Learning from single and grouped swaps in a minibinder against a Rap1a immunity protein domain

The target here was the Rap1a immunity protein domain-containing protein from Pseudoxanthomonas, and the chain shown may be just one domain of it. Immunity proteins generally protect bacteria from toxins.

The target's sequence, numbered from the first residue shown: MLAAMTVVDGACALTVADYEAQRDSADPEVRIAQGIYLLGLGNGFTYANAALATGGQRPLYCAPPKLALNEDNYRRIIDEALRKAREDGRVRDEEPVELFLLIGLSRTFPCA

The site combined three kinds of surface. One target helix offered P28, E29, I32, A33, I36 and L39, a largely nonpolar face with an acid near one end. A loop from P64 to N70 offered exposed backbone, the charge of K66 and the nonpolar L67, A68 and L69. Beyond it, E71, D72, N73, R76 and I77 lay on another helix, with T108 and F109 close by.

The binder was a minibinder of 80 residues.

The starting design's sequence: SEASEEMKAFLKALGKSIIAYFKAGKMSKKAMSKKTLIAIFTLAGDPELMEEFMKAYEAVDEDDDDVMSFEEYEEKYVNQ

Modelled complex:
């Protein structure tokens, strides 16, 4: 097998900086596109989490059954996770926002 | 700014799928904000599709939905 050159670059990940610029954009198309992306991302985590539980594995977070989260809910969860990370005195601008959504979901919906 | 023809086509297709899901009872009003839904249909630039959406949306009874919203979750488990 050919040693893989890195085919993934930073343009494939949505950074915290990109997320905040999109969230704060004056352009409604940018805000709508971000909302659609967050819905797909969050619903993807929901299905992955359900697959883990069905397979007898520890879920990533423990939301109540039949919970619906909309794009504004995902934004609030991300924003709280970013706020806490900044209180810890750490810079998060280059990190993928998808990680902060997962961290935020785990905090919002802890497993007992 | 102006939506491209490609974006309008995408939003029309997405909008038709959303309408179909509402009509089939497969989509909760709690899963996407009304503001975002209206924006999708506005940017699609198809007034007849917008009207079809509004009819399908208003026909859904949120109170008969056993789906919990995040706001309901917060009220029950977080914000006492």

In the starting model, the binder's helix 1 and helix 2 faced the first target helix, while its loop around M68 and its helix 4 covered the target's loop and the R76 region. Everything that follows, structures and outcomes alike, was computed, and nothing was measured in a laboratory. Each trial was compared with the running best, which at first was the starting design.

Trial 1 was S33R, in the loop just before helix 2. It was predicted to be neutral, so the running best stayed put. S33 had made a backbone H-bond and a side-chain H-bond to the target's E71. R33 gave up both, but packed on N70 and formed a salt bridge with D72. The new charge pairing may have paid for the lost H-bonds.

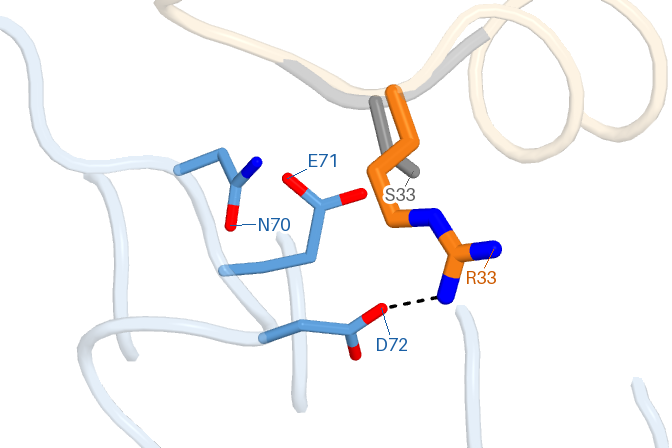
Close-up of S33R, with the old side chain in gray, the new one in orange and the target's N70, E71 and D72 in blue. Only one of the repeated predictions is pictured each time, with dashes for its possible hydrogen bonds; the text follows the consensus of the predictions, so the two can differ.

Trial 2 combined S1R/M32K/S33M/M68Y. The set was predicted to be strongly deleterious and was dropped. In the running best, S1 H-bonded to D27, M32 packed on L39, S33 held E71, and M68 packed on L67 while pairing backbone to backbone with K66 and A68. The model of the variant was too uncertain to show what replaced these contacts. One plausible cost was K32's charge beside the nonpolar L39, but the four swaps can't be separated.

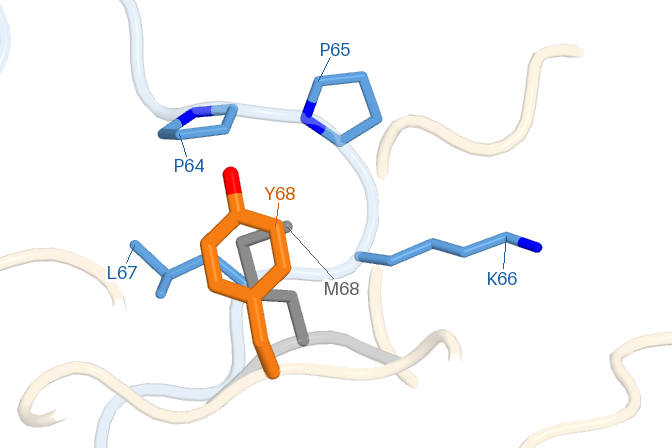
Close-up of M68Y, with the target's P64, P65, K66 and L67.

Trial 3 returned to the first position with S33G. It was predicted to be strongly deleterious, and the running best stood. No reliable pose came out, so the fate of the two H-bonds to E71 is unclear. Glycine has no side chain to bond with E71 or, as arginine did, to reach D72, which may be why it fared so much worse than S33R.

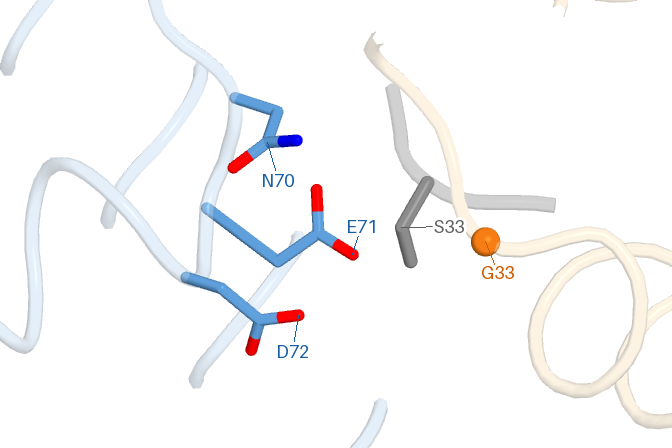
Close-up of S33G, laid onto the earlier design's pose, with the target's N70, E71 and D72.

Trial 4 made M32K/V67S/F70V/E74D. Together they were predicted to be strongly deleterious, and none was kept. F70, on helix 4, had filled a pocket formed by L69, N73, R76, I77, T108 and F109; V67 had packed on A68, and E74 had paired with R76. The new pose could not be trusted. Valine is much smaller than phenylalanine and has no ring, so an underfilled pocket is a fair suspicion, though not an isolated one.

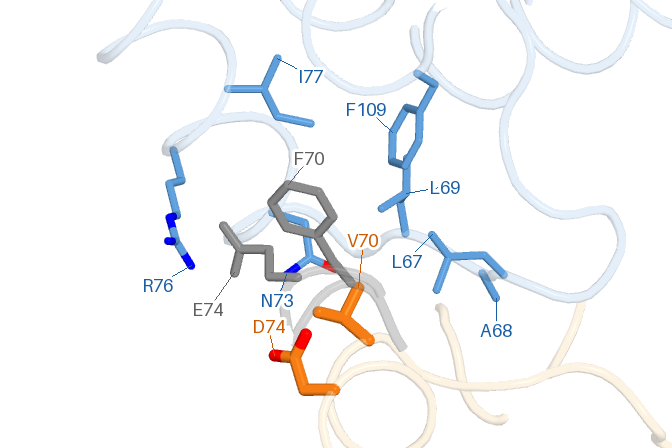
Close-up of F70V and E74D, with the target's L67, A68, L69, N73, R76, I77 and F109.

Trial 5 was A39G, on helix 2 facing I32. It was predicted to be beneficial and became the running best. The contacts don't explain this. A39 had packed on I32, G39 only grazed it, and the backbone H-bond from the binder's A3 to E29 disappeared as well. On contacts alone, one would have expected a loss.

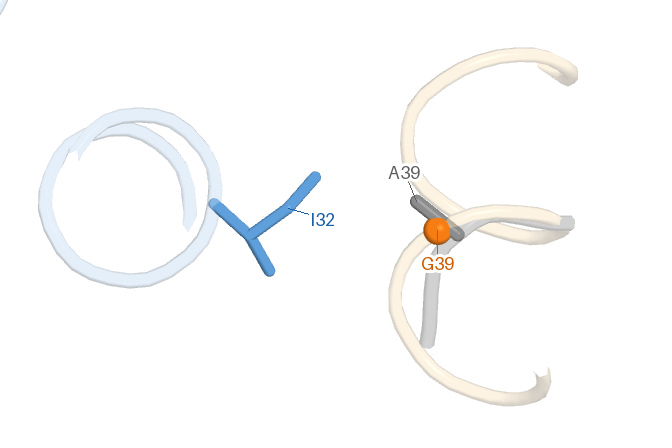
Close-up of A39G, with the target's I32.

Trial 6 built on that with S1N/A31W/L43Y/E71S. The group was predicted to be deleterious, and the running best remained. W31 gained little beyond a light touch on N43, and Y43 kept E29 but lost I32. S71 lost both the H-bond to N73 and the salt bridge with R76 that E71 had made. Y73 also lost its H-bond to the backbone of T108, although it now packed on L67. Losing the acid opposite R76 may have hurt, but the group hides each share.

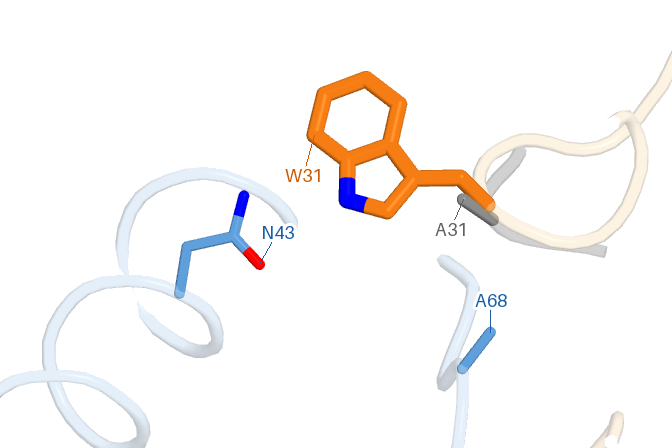
Close-up of A31W, with the target's N43 and A68.

Trial 7 tried L14I/K30L/M32F/E74A. The prediction was strongly deleterious, and the set was discarded. L14 had packed on I36, M32 on L39, and E74 had paired with R76, while K30 was only near the target's loop. No dependable pose showed what followed. Alanine can't form a salt bridge with R76, which may be part of the cost.

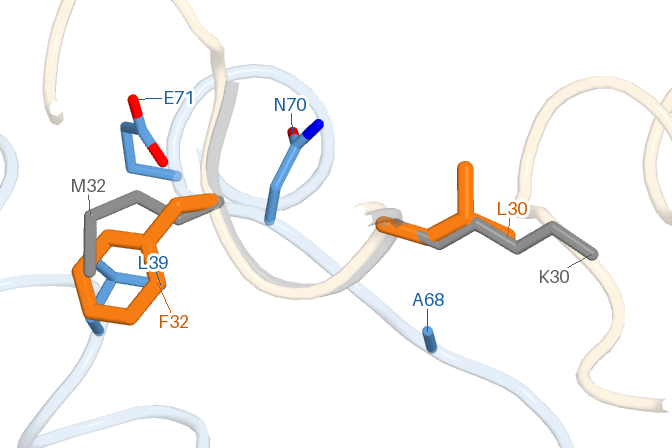
Close-up of M32F and K30L, with the target's L39, A68, N70 and E71.

Trial 8 was Y21K, on helix 1 and away from the target. It was predicted to be beneficial and was carried forward as the running best. Neither side chain had a steady contact with the target, so the interface offers no explanation. A charged lysine may simply suit a water-facing surface better than an aromatic ring.

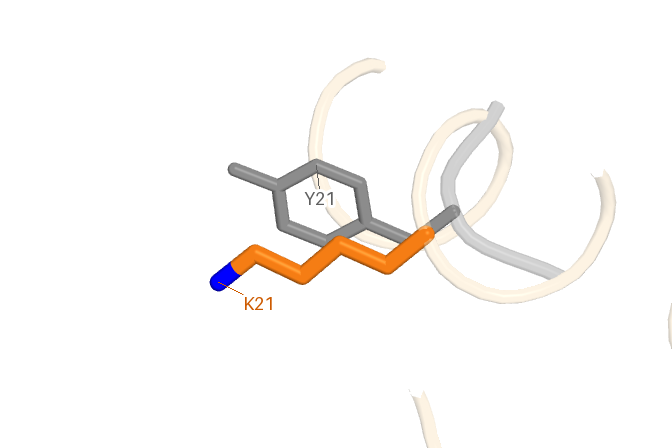
Close-up of Y21K, where no target residue is close enough to be drawn.

Trial 9 was M68P, in the loop before helix 4. It was predicted to be strongly deleterious, so M68 stayed. P68 kept the backbone pairing with A68 but lost the one with K66, and packed on K66 instead of L67. Nearby, Y73 lost its H-bond to the backbone of T108. Proline lacks the backbone hydrogen that other residues can offer, a likely handicap where the binder pairs with the target's loop through its backbone.

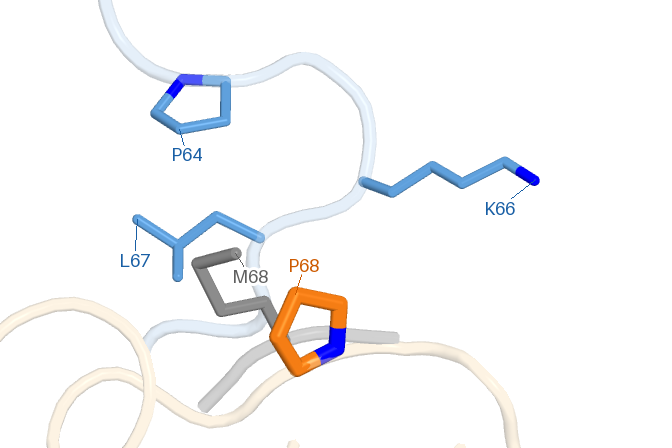
Close-up of M68P, with the target's P64, K66 and L67.

Trial 10 was M7P, near the start of helix 1. It was predicted to be neutral and was not adopted. M7 had only brushed E29 and A33, and P7 had no steady contact. F10 also lost its packing on I36. Proline often disturbs helices, yet little seemed to be at stake here, perhaps because M7 had contributed so little.

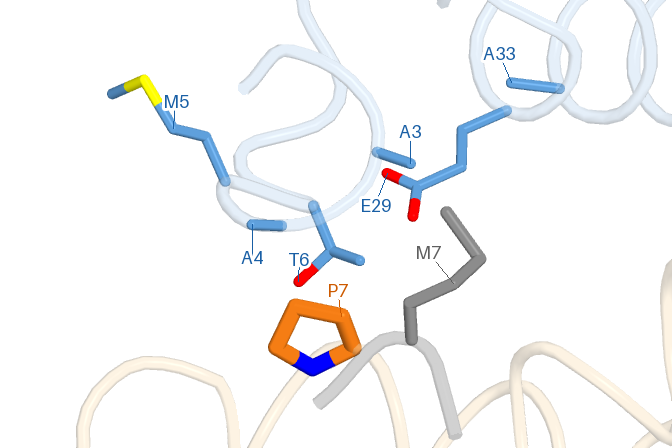
Close-up of M7P, with the target's A3, A4, M5, T6, E29 and A33.

Trial 11 combined K30T/T36W/G39H/M68E. It was predicted to be strongly deleterious, and the running best stood. T36 had H-bonded to E71 and packed on it, G39 had lain close to I32, and M68 had held the loop. The variant's pose was too unsure to read. Histidine and tryptophan are far bulkier than the residues they replaced, so crowding on helix 2 is possible, but no single swap can be blamed.

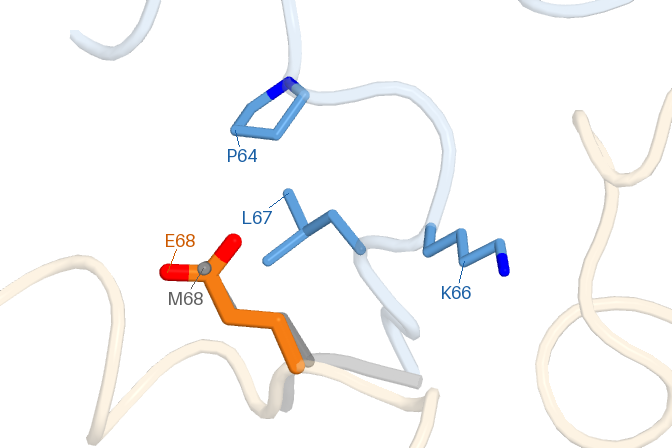
Close-up of M68E, with the target's P64, K66 and L67.

Trial 12 was T36I alone. It was predicted to be neutral, and T36 was retained. The H-bond to E71 went, while I36 packed on the target's I32, G35, I36 and E71. Nonpolar packing seems to have roughly balanced the lost polar contact.

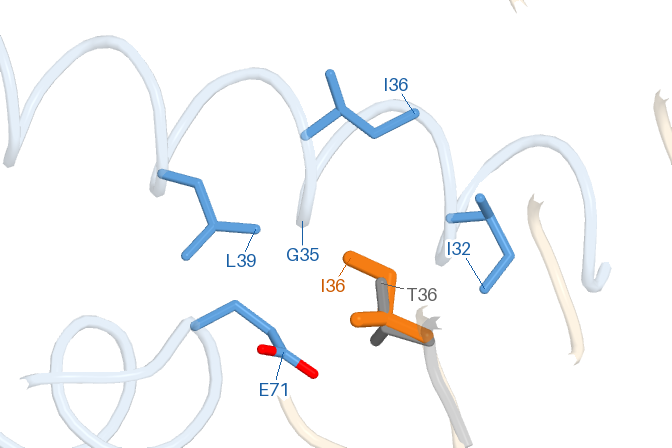
Close-up of T36I, with the target's I32, G35, I36, L39 and E71.

Trial 13 was E74W, on helix 4. It was predicted to be deleterious, and E74 was kept. The glutamate had formed a salt bridge with R76, whereas W74 only skimmed that arginine, and neighboring E71 lost its own salt bridge with R76. An uncharged ring can't replace an acid in that pairing, which probably explains the drop.

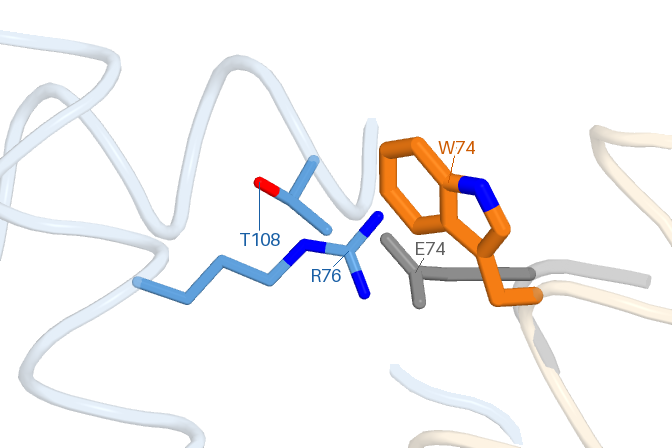
Close-up of E74W, with the target's R76 and T108.

Trial 14 was K35E, on helix 2. It was predicted to be neutral, and the running best did not change. K35 had paired with D72 but also sat near the like charge of R75. E35 made only slight contact with I32. Relief from that repulsion may have offset the lost salt bridge.

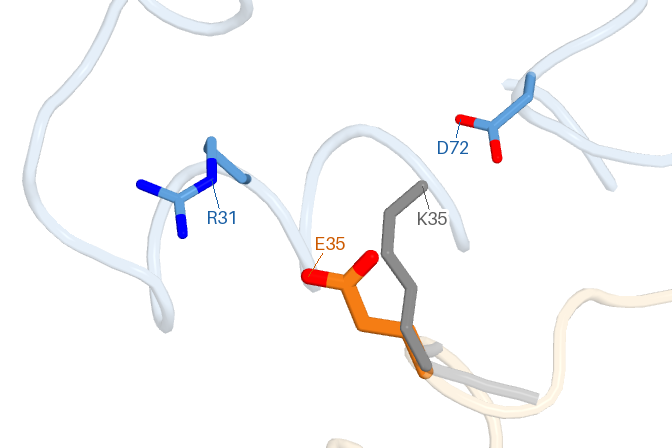
Close-up of K35E, with the target's R31 and D72.

Trial 15 was D66N, in the loop before helix 4. It too was predicted to be neutral and was set aside. D66 had packed on K66 and formed a salt bridge with it, while N66, having no charge, kept just a light touch. That salt bridge apparently counted for little in the prediction.

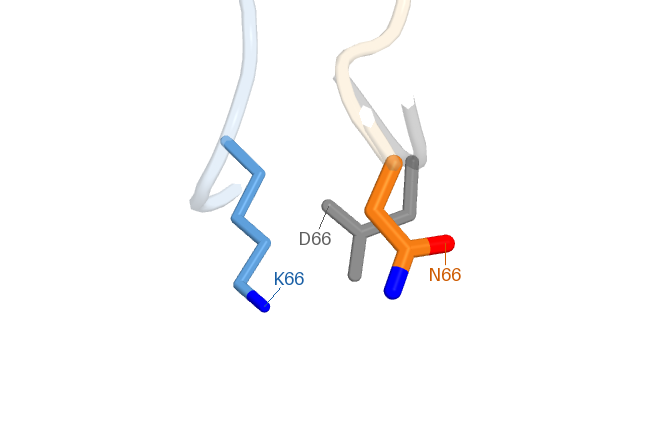
Close-up of D66N, with the target's K66.

Trial 16 was Y73I, on helix 4. It was predicted to be strongly deleterious, and Y73 stayed. The tyrosine had packed on P64 and F109 and used its side chain to H-bond to the backbone of T108. The variant gave no trustworthy pose, but isoleucine has neither the ring nor the hydroxyl, so both contacts were probably weakened.

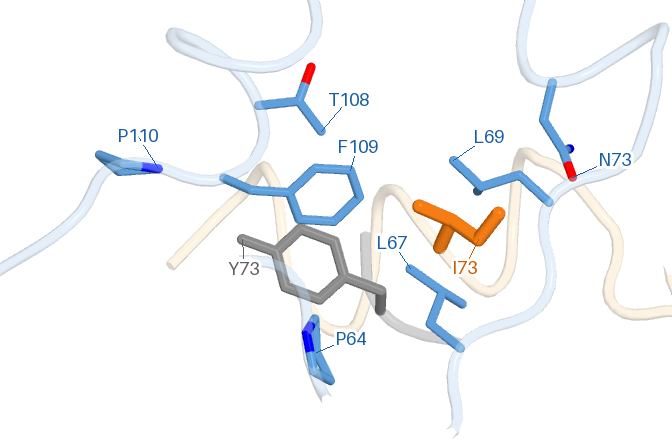
Close-up of Y73I, with the target's P64, L67, L69, N73, T108, F109 and P110.

Trial 17 was V67E. It was predicted to be deleterious, and the valine was kept. V67 had packed on A68, while E67 packed on K66, a partner of opposite charge that might have looked promising. The binder's loop is already crowded with aspartates, so another negative charge there may have been unwelcome.

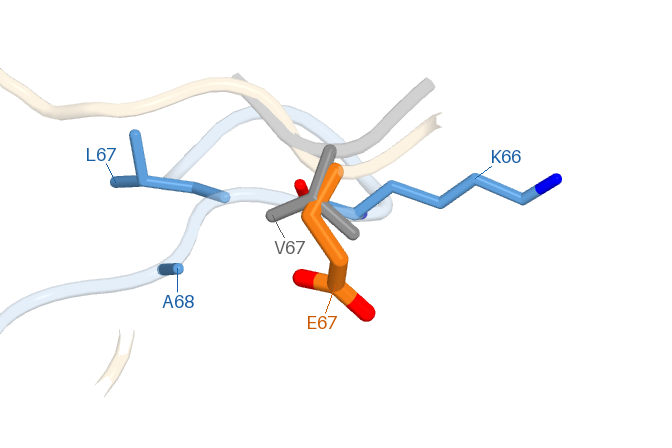
Close-up of V67E, with the target's K66, L67 and A68.

Trial 18 made K21L/F22L/A31S/P47D. The group was predicted to be deleterious and was not carried forward. Positions 21, 22 and 47 had no steady target contact before or after, and S31 brushed L39, A68, L69 and N70 just as A31 had. The contacts therefore don't explain the loss. Putting a greasy leucine in place of the surface lysine at 21 is one possible cause.

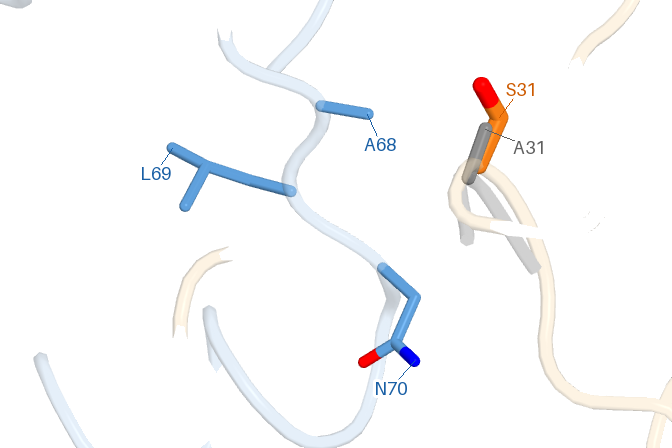
Close-up of A31S as made in trial 18, with the target's A68, L69 and N70.

Trial 19 made L14Y/A31S/E58D/V67N. The group was predicted to be beneficial and became the running best. Y14 still packed on I36, S31 again changed no contact, and D58 stayed clear of the target. N67 lightly touched K66 and A68 where V67 had packed on A68. Tyrosine's larger ring may have helped against I36, but the credit can't be divided.

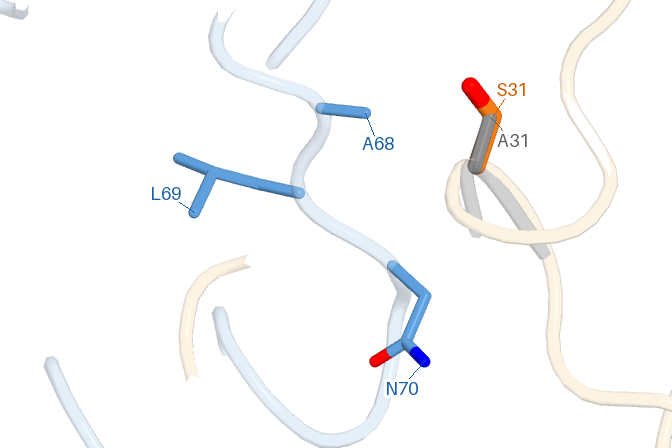
Close-up of A31S as made in trial 19, with the target's A68, L69 and N70.

That design was the overall best, carrying L14Y/Y21K/A31S/A39G/E58D/V67N relative to the start, and it was predicted to be strongly beneficial against the starting design.

The final design's sequence: SEASEEMKAFLKAYGKSIIAKFKAGKMSKKSMSKKTLIGIFTLAGDPELMEEFMKAYDAVDEDDDDNMSFEEYEEKYVNQ

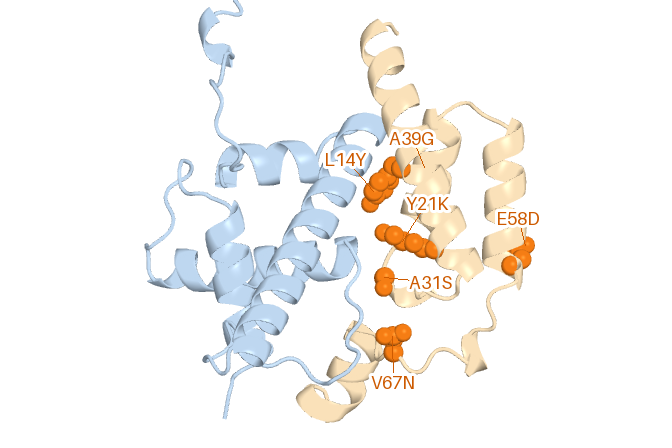
The whole final complex, with the target in pale blue, the binder in pale orange and the side chains that differ from the start as orange spheres.

What, then, do the predictions favor against this target? Above all, they favor keeping helix 4 and the loop before it. Y73 should stay a tyrosine, packed on P64 and F109 and bonded to the backbone of T108. Position 74 wants an acid for R76; tryptophan lost ground there alone, and alanine and the shorter aspartate fell only within groups. F70 fills the largest pocket, and a big aromatic looks right, though its one replacement came in a group. M68 should leave the backbone free to pair with K66 and A68, so proline is best avoided.

Near E71 and D72, position 33 needs a side chain that can make polar contacts. Serine and arginine ranked alike, while glycine did badly. Position 36 tolerated either threonine or isoleucine. Toward I32, I36 and L39, the final model uses nonpolar or aromatic side chains at F10, Y14, I40, L43 and M32, with glycine at 39. Lysine and phenylalanine at 32 appeared only in failing groups, so the case for methionine is suggestive.

Some charges mattered less than they looked. The salt bridges from K35 to D72 and from D66 to K66 could each be lost at no predicted cost, while glutamate at 67 was unfavorable despite reaching K66. Lastly, A39G and Y21K are reminders that a predicted gain need not come with a new contact.